# Editing a nanobody against a Caulobacter monooxygenase

The nanobody covers a largely nonpolar patch on an antibiotic biosynthesis monooxygenase from an unclassified Caulobacter. Two loops and the end of a helix form this surface, offering proline rings, a leucine, a tryptophan and exposed backbone, along with a few polar side chains.

Target sequence: METRVAIQAAFAPLPGQEAQVETVLRRMVGFTRAEPGCRRYDLFRTEAGFLLHEVYDDQAALEAHRAAGYFADYRRDIVPLLAWPITVTALAPLDAAAGNAAVDGVFGG

Starting nanobody: EVQLVESGGGLVQAGGSLRLSCVASGITVSTAALAWYRQPPGNERDWVATIWKDKTYYADSVKGRFTVSRDNAKNTLYLQMNSLEPEDTATYYCWDKFNEIWGQGTLVTVSS

Predicted structure:
């Protein structure tokens, strides 16, 4: 039985570092979407900075994501650019759209 | 083991100045990503200032009044606080961004 793992990560850039934070995050989008266990990895702009909505097949897929070499590179590159630690929130889906791969304008990529 | 120890807090009147120190061990201050935060009584911890690769960054509420700096020979991070206001009353913490290590904090009380 598969139990999907959903998380949200929020980023608050230092003043003037917003573009560089976005660059690092867009690079992670490219790497992470290529992972066999990644279901969604959507990047949003927020009033405070940026937000990732991430969905993985299971806990093992999330752990594989965090073990990747590019994950360590991303942390090294992004952490000094932030005013606040990355805020990660576990999400338990209550009602989430499934099976729609074309998600422009829909939350839940 | 990485350790950060803040000092220099105390009671000061509004308009006054104070310099906080954060002595580091287990890291080299010159190559670290270091920041100051503060927690006002009964409130959440707020970002104050960051130093990284010879660049400094400040929260709007302290810009022009506070200066972050370091002394590499003493392996110490400083926060020079000028034109202090009662709203600056807080426990001040230094933080190592890469190791995610907090200091124990030093209390600053600004009286009107």
């Amino acid at each position: 039985m598969e139990t999907r793992v959903a998380i949200q990560a929020a980023f608050a850039p230092l003043p003037g570092q917003e573009a560089q934070v976005e660059t690092v995050l867009r690079r992670m989008v490219g790497f992470t979407r290529a992972e066999p266990g990644c279901r969604r990895y959507d990047l949003f702009r927020t009033e405070a900075g940026f937000l990732l909505h991430e969905v993985y097949d299971d806990q093992a897929a999330l752990e594989a994501h965090r073990a990747a070499g590019y994950f360590a590179d991303y942390r090294r590159d992004i952490v000094p650019l932030l005013a606040w630690p990355i805020t990660v929130t576990a999400l338990a889906p209550l009602d989430a759209a499934a099976g729609n791969a074309a998600v422009d304008g829909v939350f839940g990529g | 083991e990485v350790q950060l120890v803040e000092s220099g807090g105390g009671l000061v009147q509004a308009g006054g100045s104070l310099r906080l120190s954060c002595v580091a061990s287990g890291i080299t201050v010159s190559t670290a990503a270091l920041a100051w935060y503060r927690q006002p009584p009964g409130n959440e911890r707020d970002w104050v200032a960051t130093i990284w690769k010879d660049k400094t960054y400040y929260a709007d509420s302290v810009k022009g009044r506070f200066t972050v700096s370091r002394d590499n020979a003493k392996n110490t991070l400083y926060l020079q606080m000028n034109s202090l206001e009662p709203e600056d009353t807080a426990t001040y913490y230094c933080w190592d961004k890469f190791n995610e290590i907090w200091g124990q904090g030093t209390l600053v009380t600004v009286s009107s």

Numbering runs sequentially along each chain, without an antibody scheme, and residues belong to the binder unless marked as the target's. Initially, W47, T50 and Y57 gather around target L14, while A33, W52 and F98 meet target P80. Y37 and W95 cover target W84 and P85, respectively. All structures and outcomes here are predictions, with no affinity measurements behind them. Each candidate is one edit to the incumbent, the best design so far.

## A33->G

A33->G in CDR1 ranks lower than the starting design. Alanine rests its methyl group on target P80, whereas glycine makes no lasting contact. K97 gains contacts with target V79 and P80, but these apparently do not make up for the missing methyl or a looser backbone.

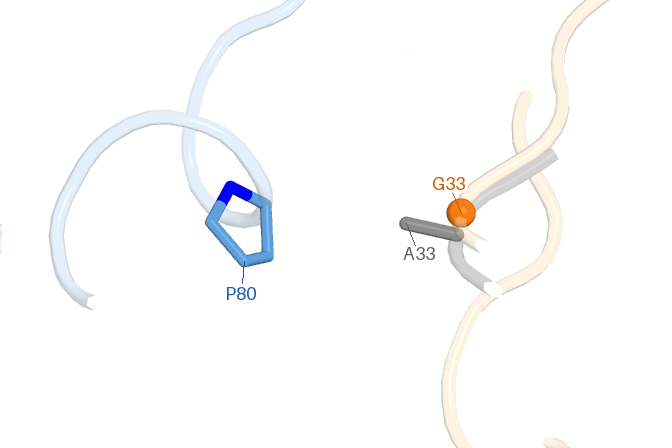
A33->G beside target P80, with the old side chain in gray, the new one in orange and target residues in blue. Only one of the repeated predictions is pictured each time, with dashes for its possible hydrogen bonds; the text follows the consensus of the predictions, so the two can differ.

## T50->R

T50->R in CDR2 is a large predicted loss. Threonine lies against target L14, and with arginine the binder cannot be placed reliably. A long, charged side chain is probably hard to accommodate beside that leucine.

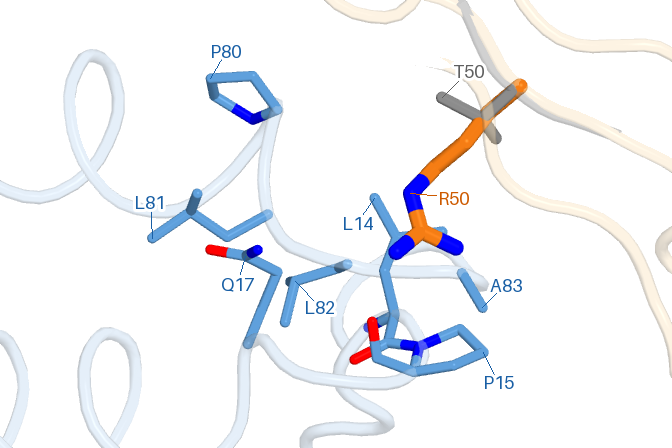
T50->R laid onto the earlier design's pose, near target L14, P15, Q17 and P80 through A83.

## E100->P

With E100->P in CDR3, the candidate ranks higher and becomes the incumbent. The salt bridge to target R75 disappears and proline makes no steady contact of its own, though K97 now touches target V79. Proline may help by restricting the loop's shape, and an exposed salt bridge is often worth little in water.

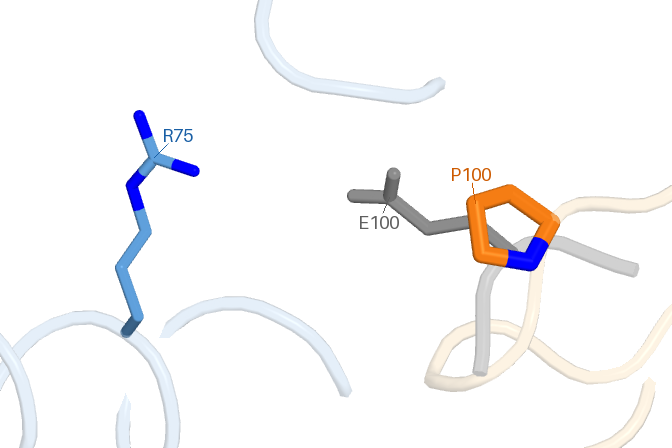
E100->P shown with target R75.

## F98->Y

F98->Y in CDR3 ranks worse. Both rings lie against target R76, V79 and P80, and tyrosine adds a hydrogen bond to the backbone of target R76. The contacts do not explain the loss, but they show that an extra hydrogen bond need not improve a design.

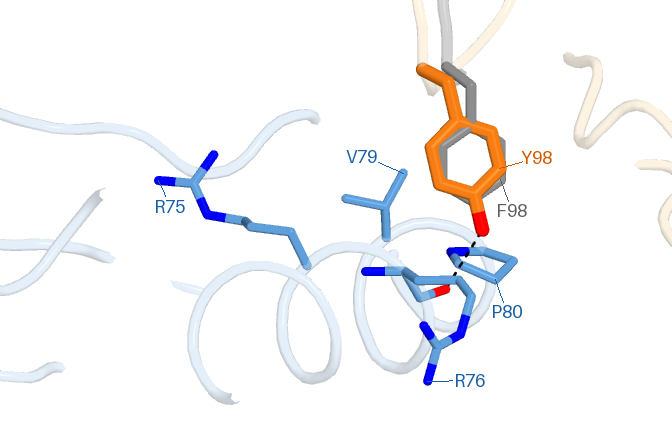
F98->Y among target R75, R76, V79 and P80.

## K97->M

K97->M in CDR3 gives a much poorer predicted binder. Lysine touches target V79 and hydrogen-bonds to the backbone of target L82, while the methionine candidate has no dependable pose. Methionine's side chain cannot donate a hydrogen bond, and in this version of CDR3 it seems to find nothing in exchange.

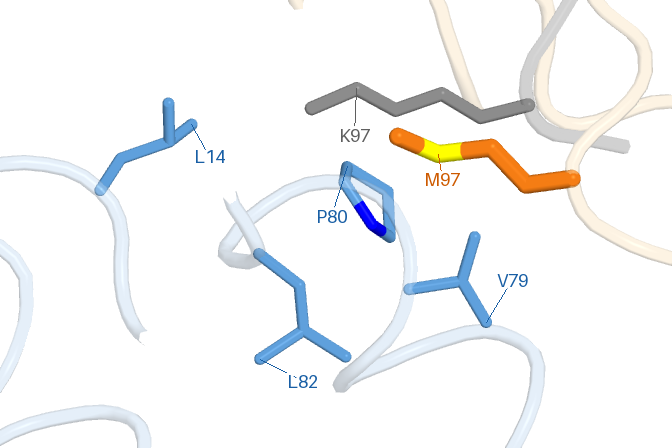
K97->M near target L14, V79, P80 and L82.

## T50->N

The CDR2 edit T50->N ranks far lower. Threonine's contact with target L14 gives way to an uncertain placement of the whole binder. Asparagine is close to threonine in size, so its polar amide and lack of a methyl group are likelier causes than bulk.

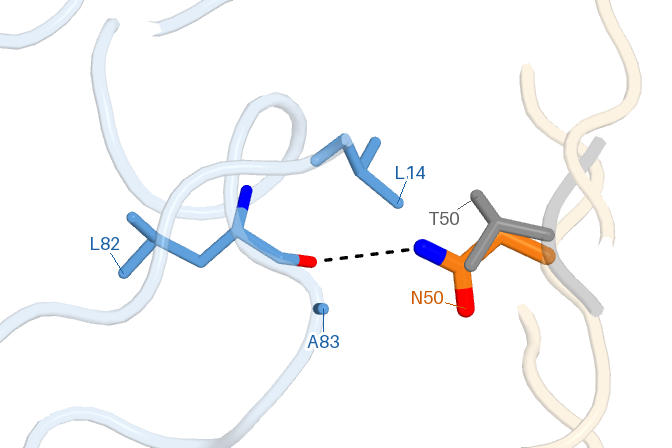
T50->N beside target L14, L82 and A83.

## T50->D

T50->D also ranks far worse. No convincing complex emerges when aspartate takes threonine's place next to target L14. Burying a carboxylate against a hydrocarbon side chain would strip away its water without supplying a partner, which may be the penalty here.

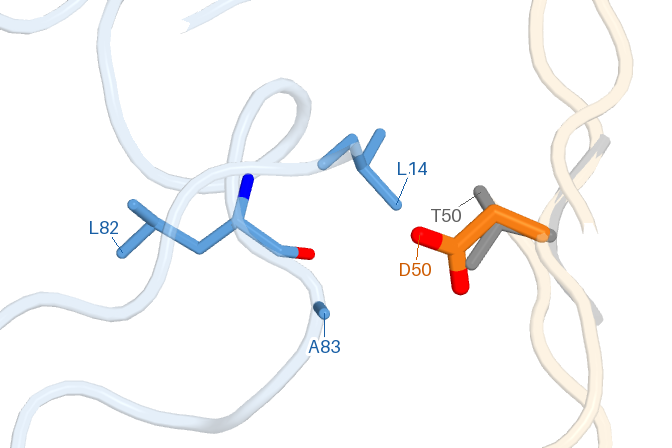
T50->D overlaid on the earlier design's pose, with target L14, L82 and A83.

## Y57->L

Y57->L in CDR2 brings a large predicted loss. Tyrosine spans target L14 and Q17, but leucine reaches only the glutamine. T50 also leaves target L14, and framework residues W47 and R45 lose target A83 and W84, respectively. Although K97 picks up target P80 and P100 picks up target P85, the pattern suggests that the ring helps seat this whole face of the binder.

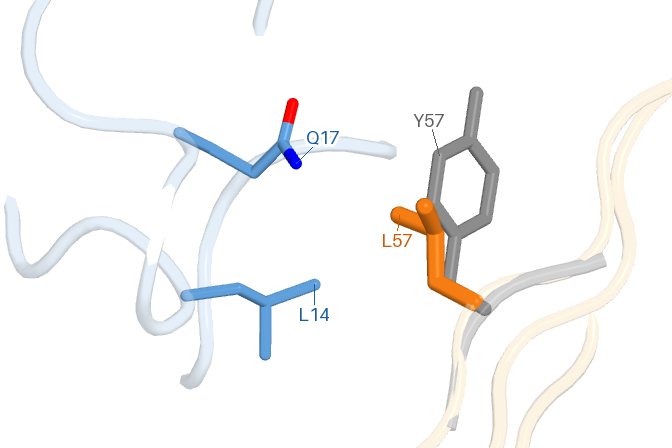
Y57->L with target L14 and Q17, the old binder laid onto the new pose.

## Y57->D

With Y57->D, the candidate ranks far lower. The ring that covers target L14 and Q17 is gone, and the binding arrangement becomes uncertain. Short, charged aspartate is probably a poor substitute for that broad surface.

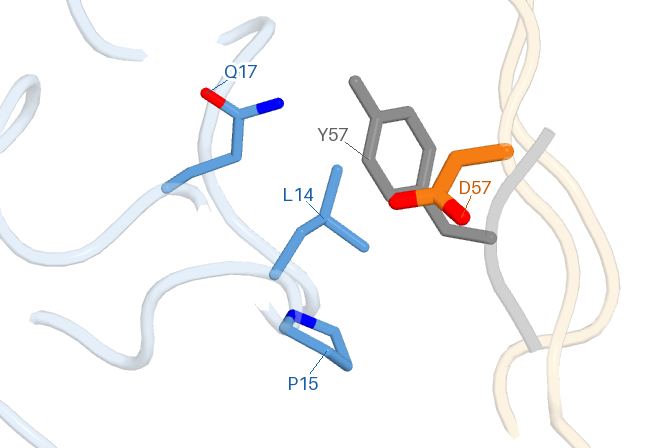
Y57->D near target L14, P15 and Q17.

## W95->L

W95->L in CDR3 is a predicted gain and joins P100 in the incumbent. Leucine keeps the contact with target P85, which P100 now also meets, and framework residues W47 and W102 reach target W84. Meanwhile, Y57 loses target Q17 and K97 loses target V79. The smaller side chain plausibly lets its neighbours close around the target's tryptophan and proline.

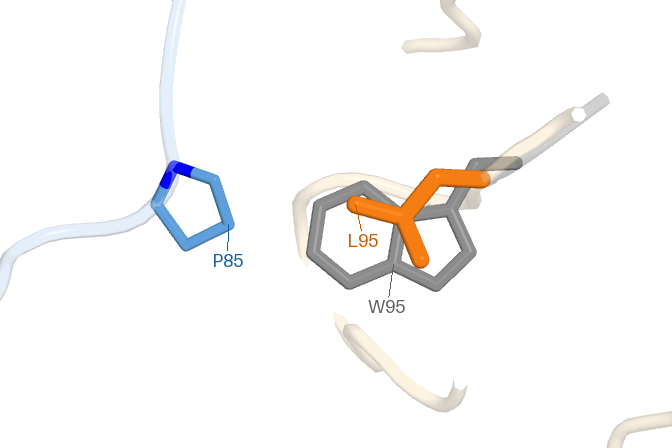
W95->L beside target P85.

## Y57->K

Y57->K ranks far worse than the new incumbent. Tyrosine here rests on target L14, and the lysine candidate has no trustworthy placement. A flexible, positively charged chain appears no more able to replace the ring than aspartate.

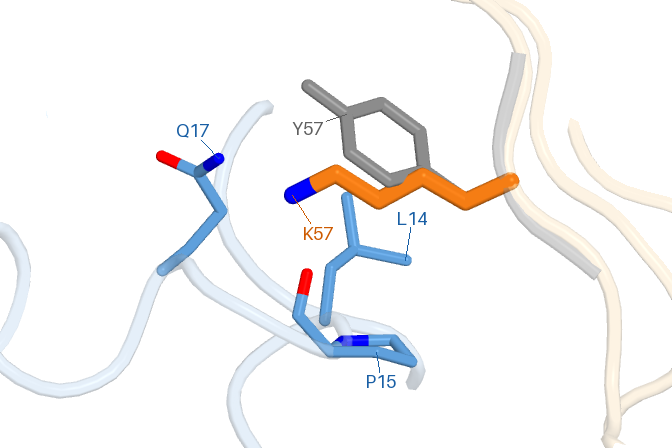
Y57->K superposed on the earlier design's pose, with target L14, P15 and Q17.

## K97->M alongside L95

K97->M, now made alongside L95, ranks better and is carried forward. Lysine's hydrogen bonds to the backbone of target P80 and L82 are exchanged for nonpolar contacts with target W84 and P85, and Y57 regains target Q17.

Only W95->L separates this candidate from the earlier methionine candidate, so the edit's effect depends on position 95. Removing the bulky tryptophan may open room for methionine to reach the target's rings.

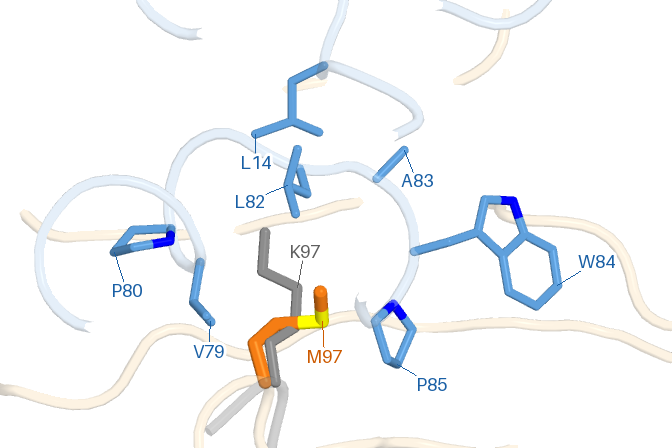
K97->M with target residues including P80, L82, W84 and P85.

## P100->L

P100->L in CDR3 makes a far poorer predicted binder. Proline sits against target P85, whereas leucine leaves the complex poorly defined. Since both are nonpolar, proline's compact shape or its restraint on the backbone is probably what counts.

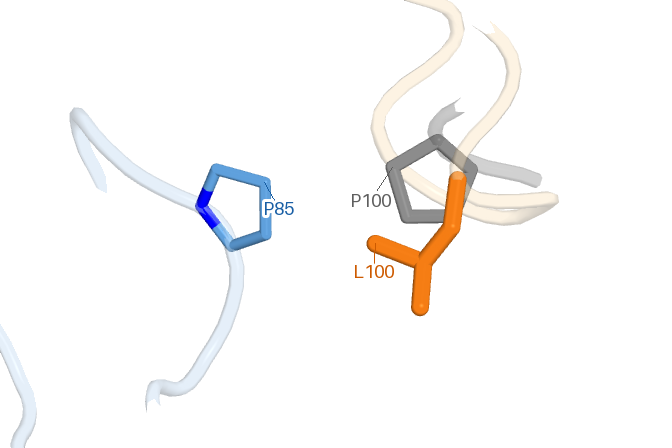
P100->L laid onto the earlier design's pose, beside target P85.

## F98->L

The CDR3 edit F98->L ranks much lower. Phenylalanine covers target V79 and P80, while leucine retains only the valine. The flat ring seems necessary to span both residues at the end of the helix.

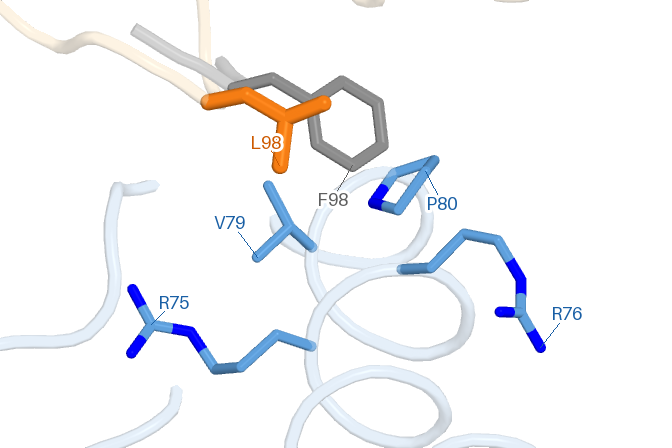
F98->L among target R75, R76, V79 and P80.

## P100->Y

P100->Y is a large predicted loss. Tyrosine still touches target P85, but W47 and W102 both lose target W84. A bulkier side chain or a freer backbone may shift the framework away, so keeping the local contact is not enough.

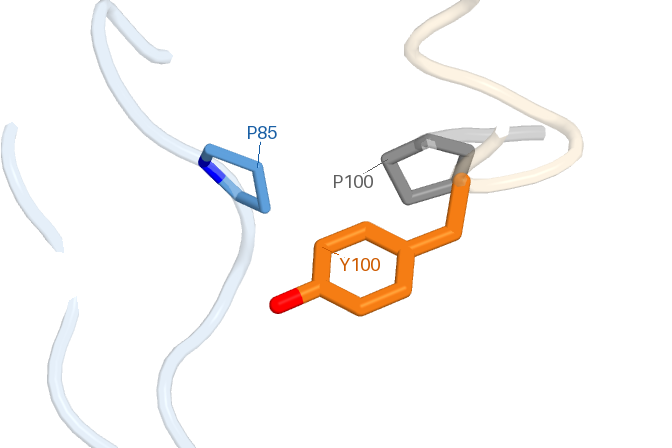
P100->Y next to target P85.

## T50->V

T50->V in CDR2 ranks lower. Valine has nearly threonine's shape and preserves the contact with target L14, although Y57 loses target Q17. This milder loss than with arginine, asparagine or aspartate suggests that a small, branched shape matters. Threonine's hydroxyl may also help, but the contacts do not show how.

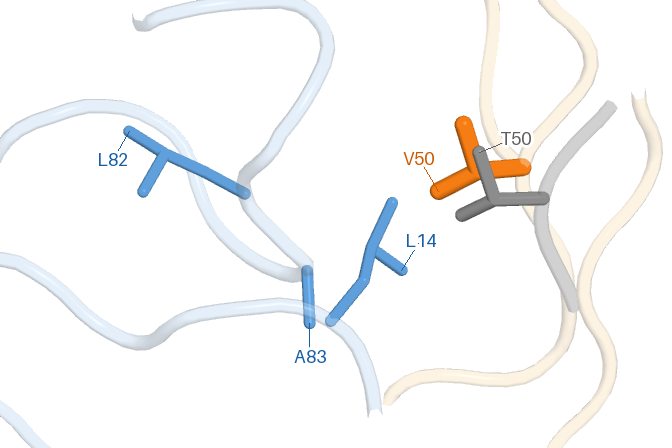
T50->V near target L14, L82 and A83.

## Y57->H

Y57->H ranks about level with the incumbent, which keeps its tyrosine. Histidine holds target L14 and gives up target Q17. Set beside leucine, aspartate and lysine, this suggests that an aromatic ring against the target leucine matters more than reaching the glutamine.

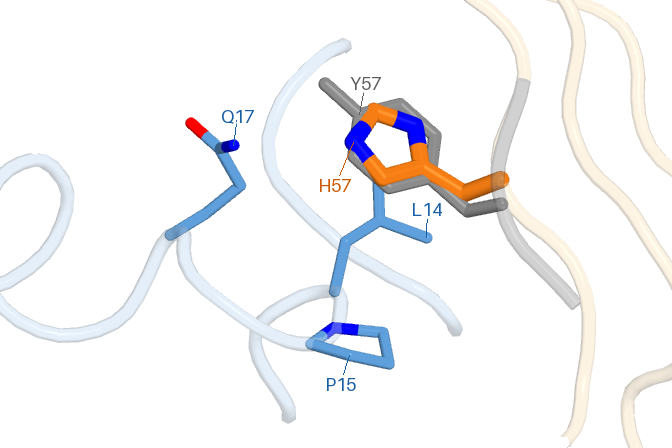
Y57->H shown with target L14, P15 and Q17.

## W52->A

W52->A in CDR2 leaves the ranking essentially unchanged, and the incumbent retains W52. Alanine touches target P80, as tryptophan does, so most of the large indole ring appears to contribute little.

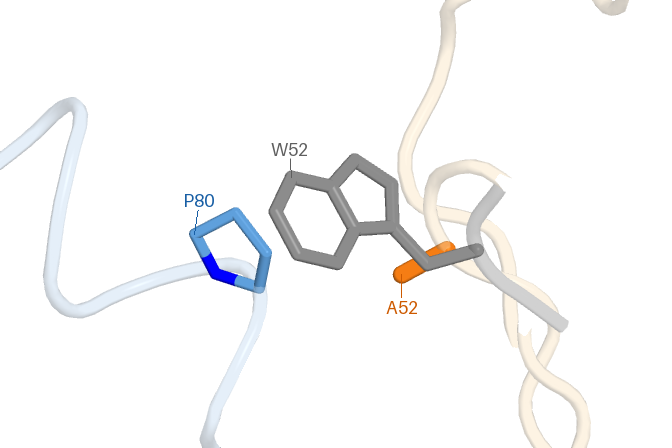
W52->A beside target P80.

## The design with W95->L, K97->M and E100->P

The best design overall carries W95->L, K97->M and E100->P, all in CDR3. It ranks far higher than the start, and its interface is predicted with confidence.

Final nanobody: EVQLVESGGGLVQAGGSLRLSCVASGITVSTAALAWYRQPPGNERDWVATIWKDKTYYADSVKGRFTVSRDNAKNTLYLQMNSLEPEDTATYYCLDMFNPIWGQGTLVTVSS

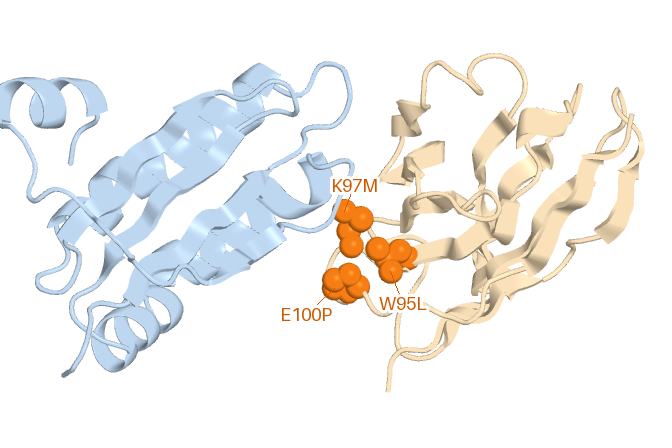
The whole final complex, with the target in pale blue, the binder in pale orange and side chains that differ from the start as orange spheres.

## What this target wants from a binder

The predictions favor closely fitted nonpolar contact around target W84 and P85. L95, M97 and P100 cover the proline, while M97 and framework residues Y37, R45, W47 and W102 surround the tryptophan. Y37 also hydrogen-bonds to the backbone of target A83, though no edit tests these framework positions. Methionine at 97 is favored with leucine at 95, and proline is the preferred residue tried at 100.

At target V79 and P80, the predictions favor phenylalanine at 98, supported by alanine at 33, while position 52 accepts tryptophan or alanine. Around target L14, they favor threonine at 50 and an aromatic ring, tyrosine or histidine, at 57.

The choices to avoid, on these predictions, are charge at 50 or 57, asparagine at 50, leucine at 57, 98 or 100, tyrosine at 100, and M97 paired with W95. Glycine at 33, valine at 50 and tyrosine at 98 carry smaller predicted costs.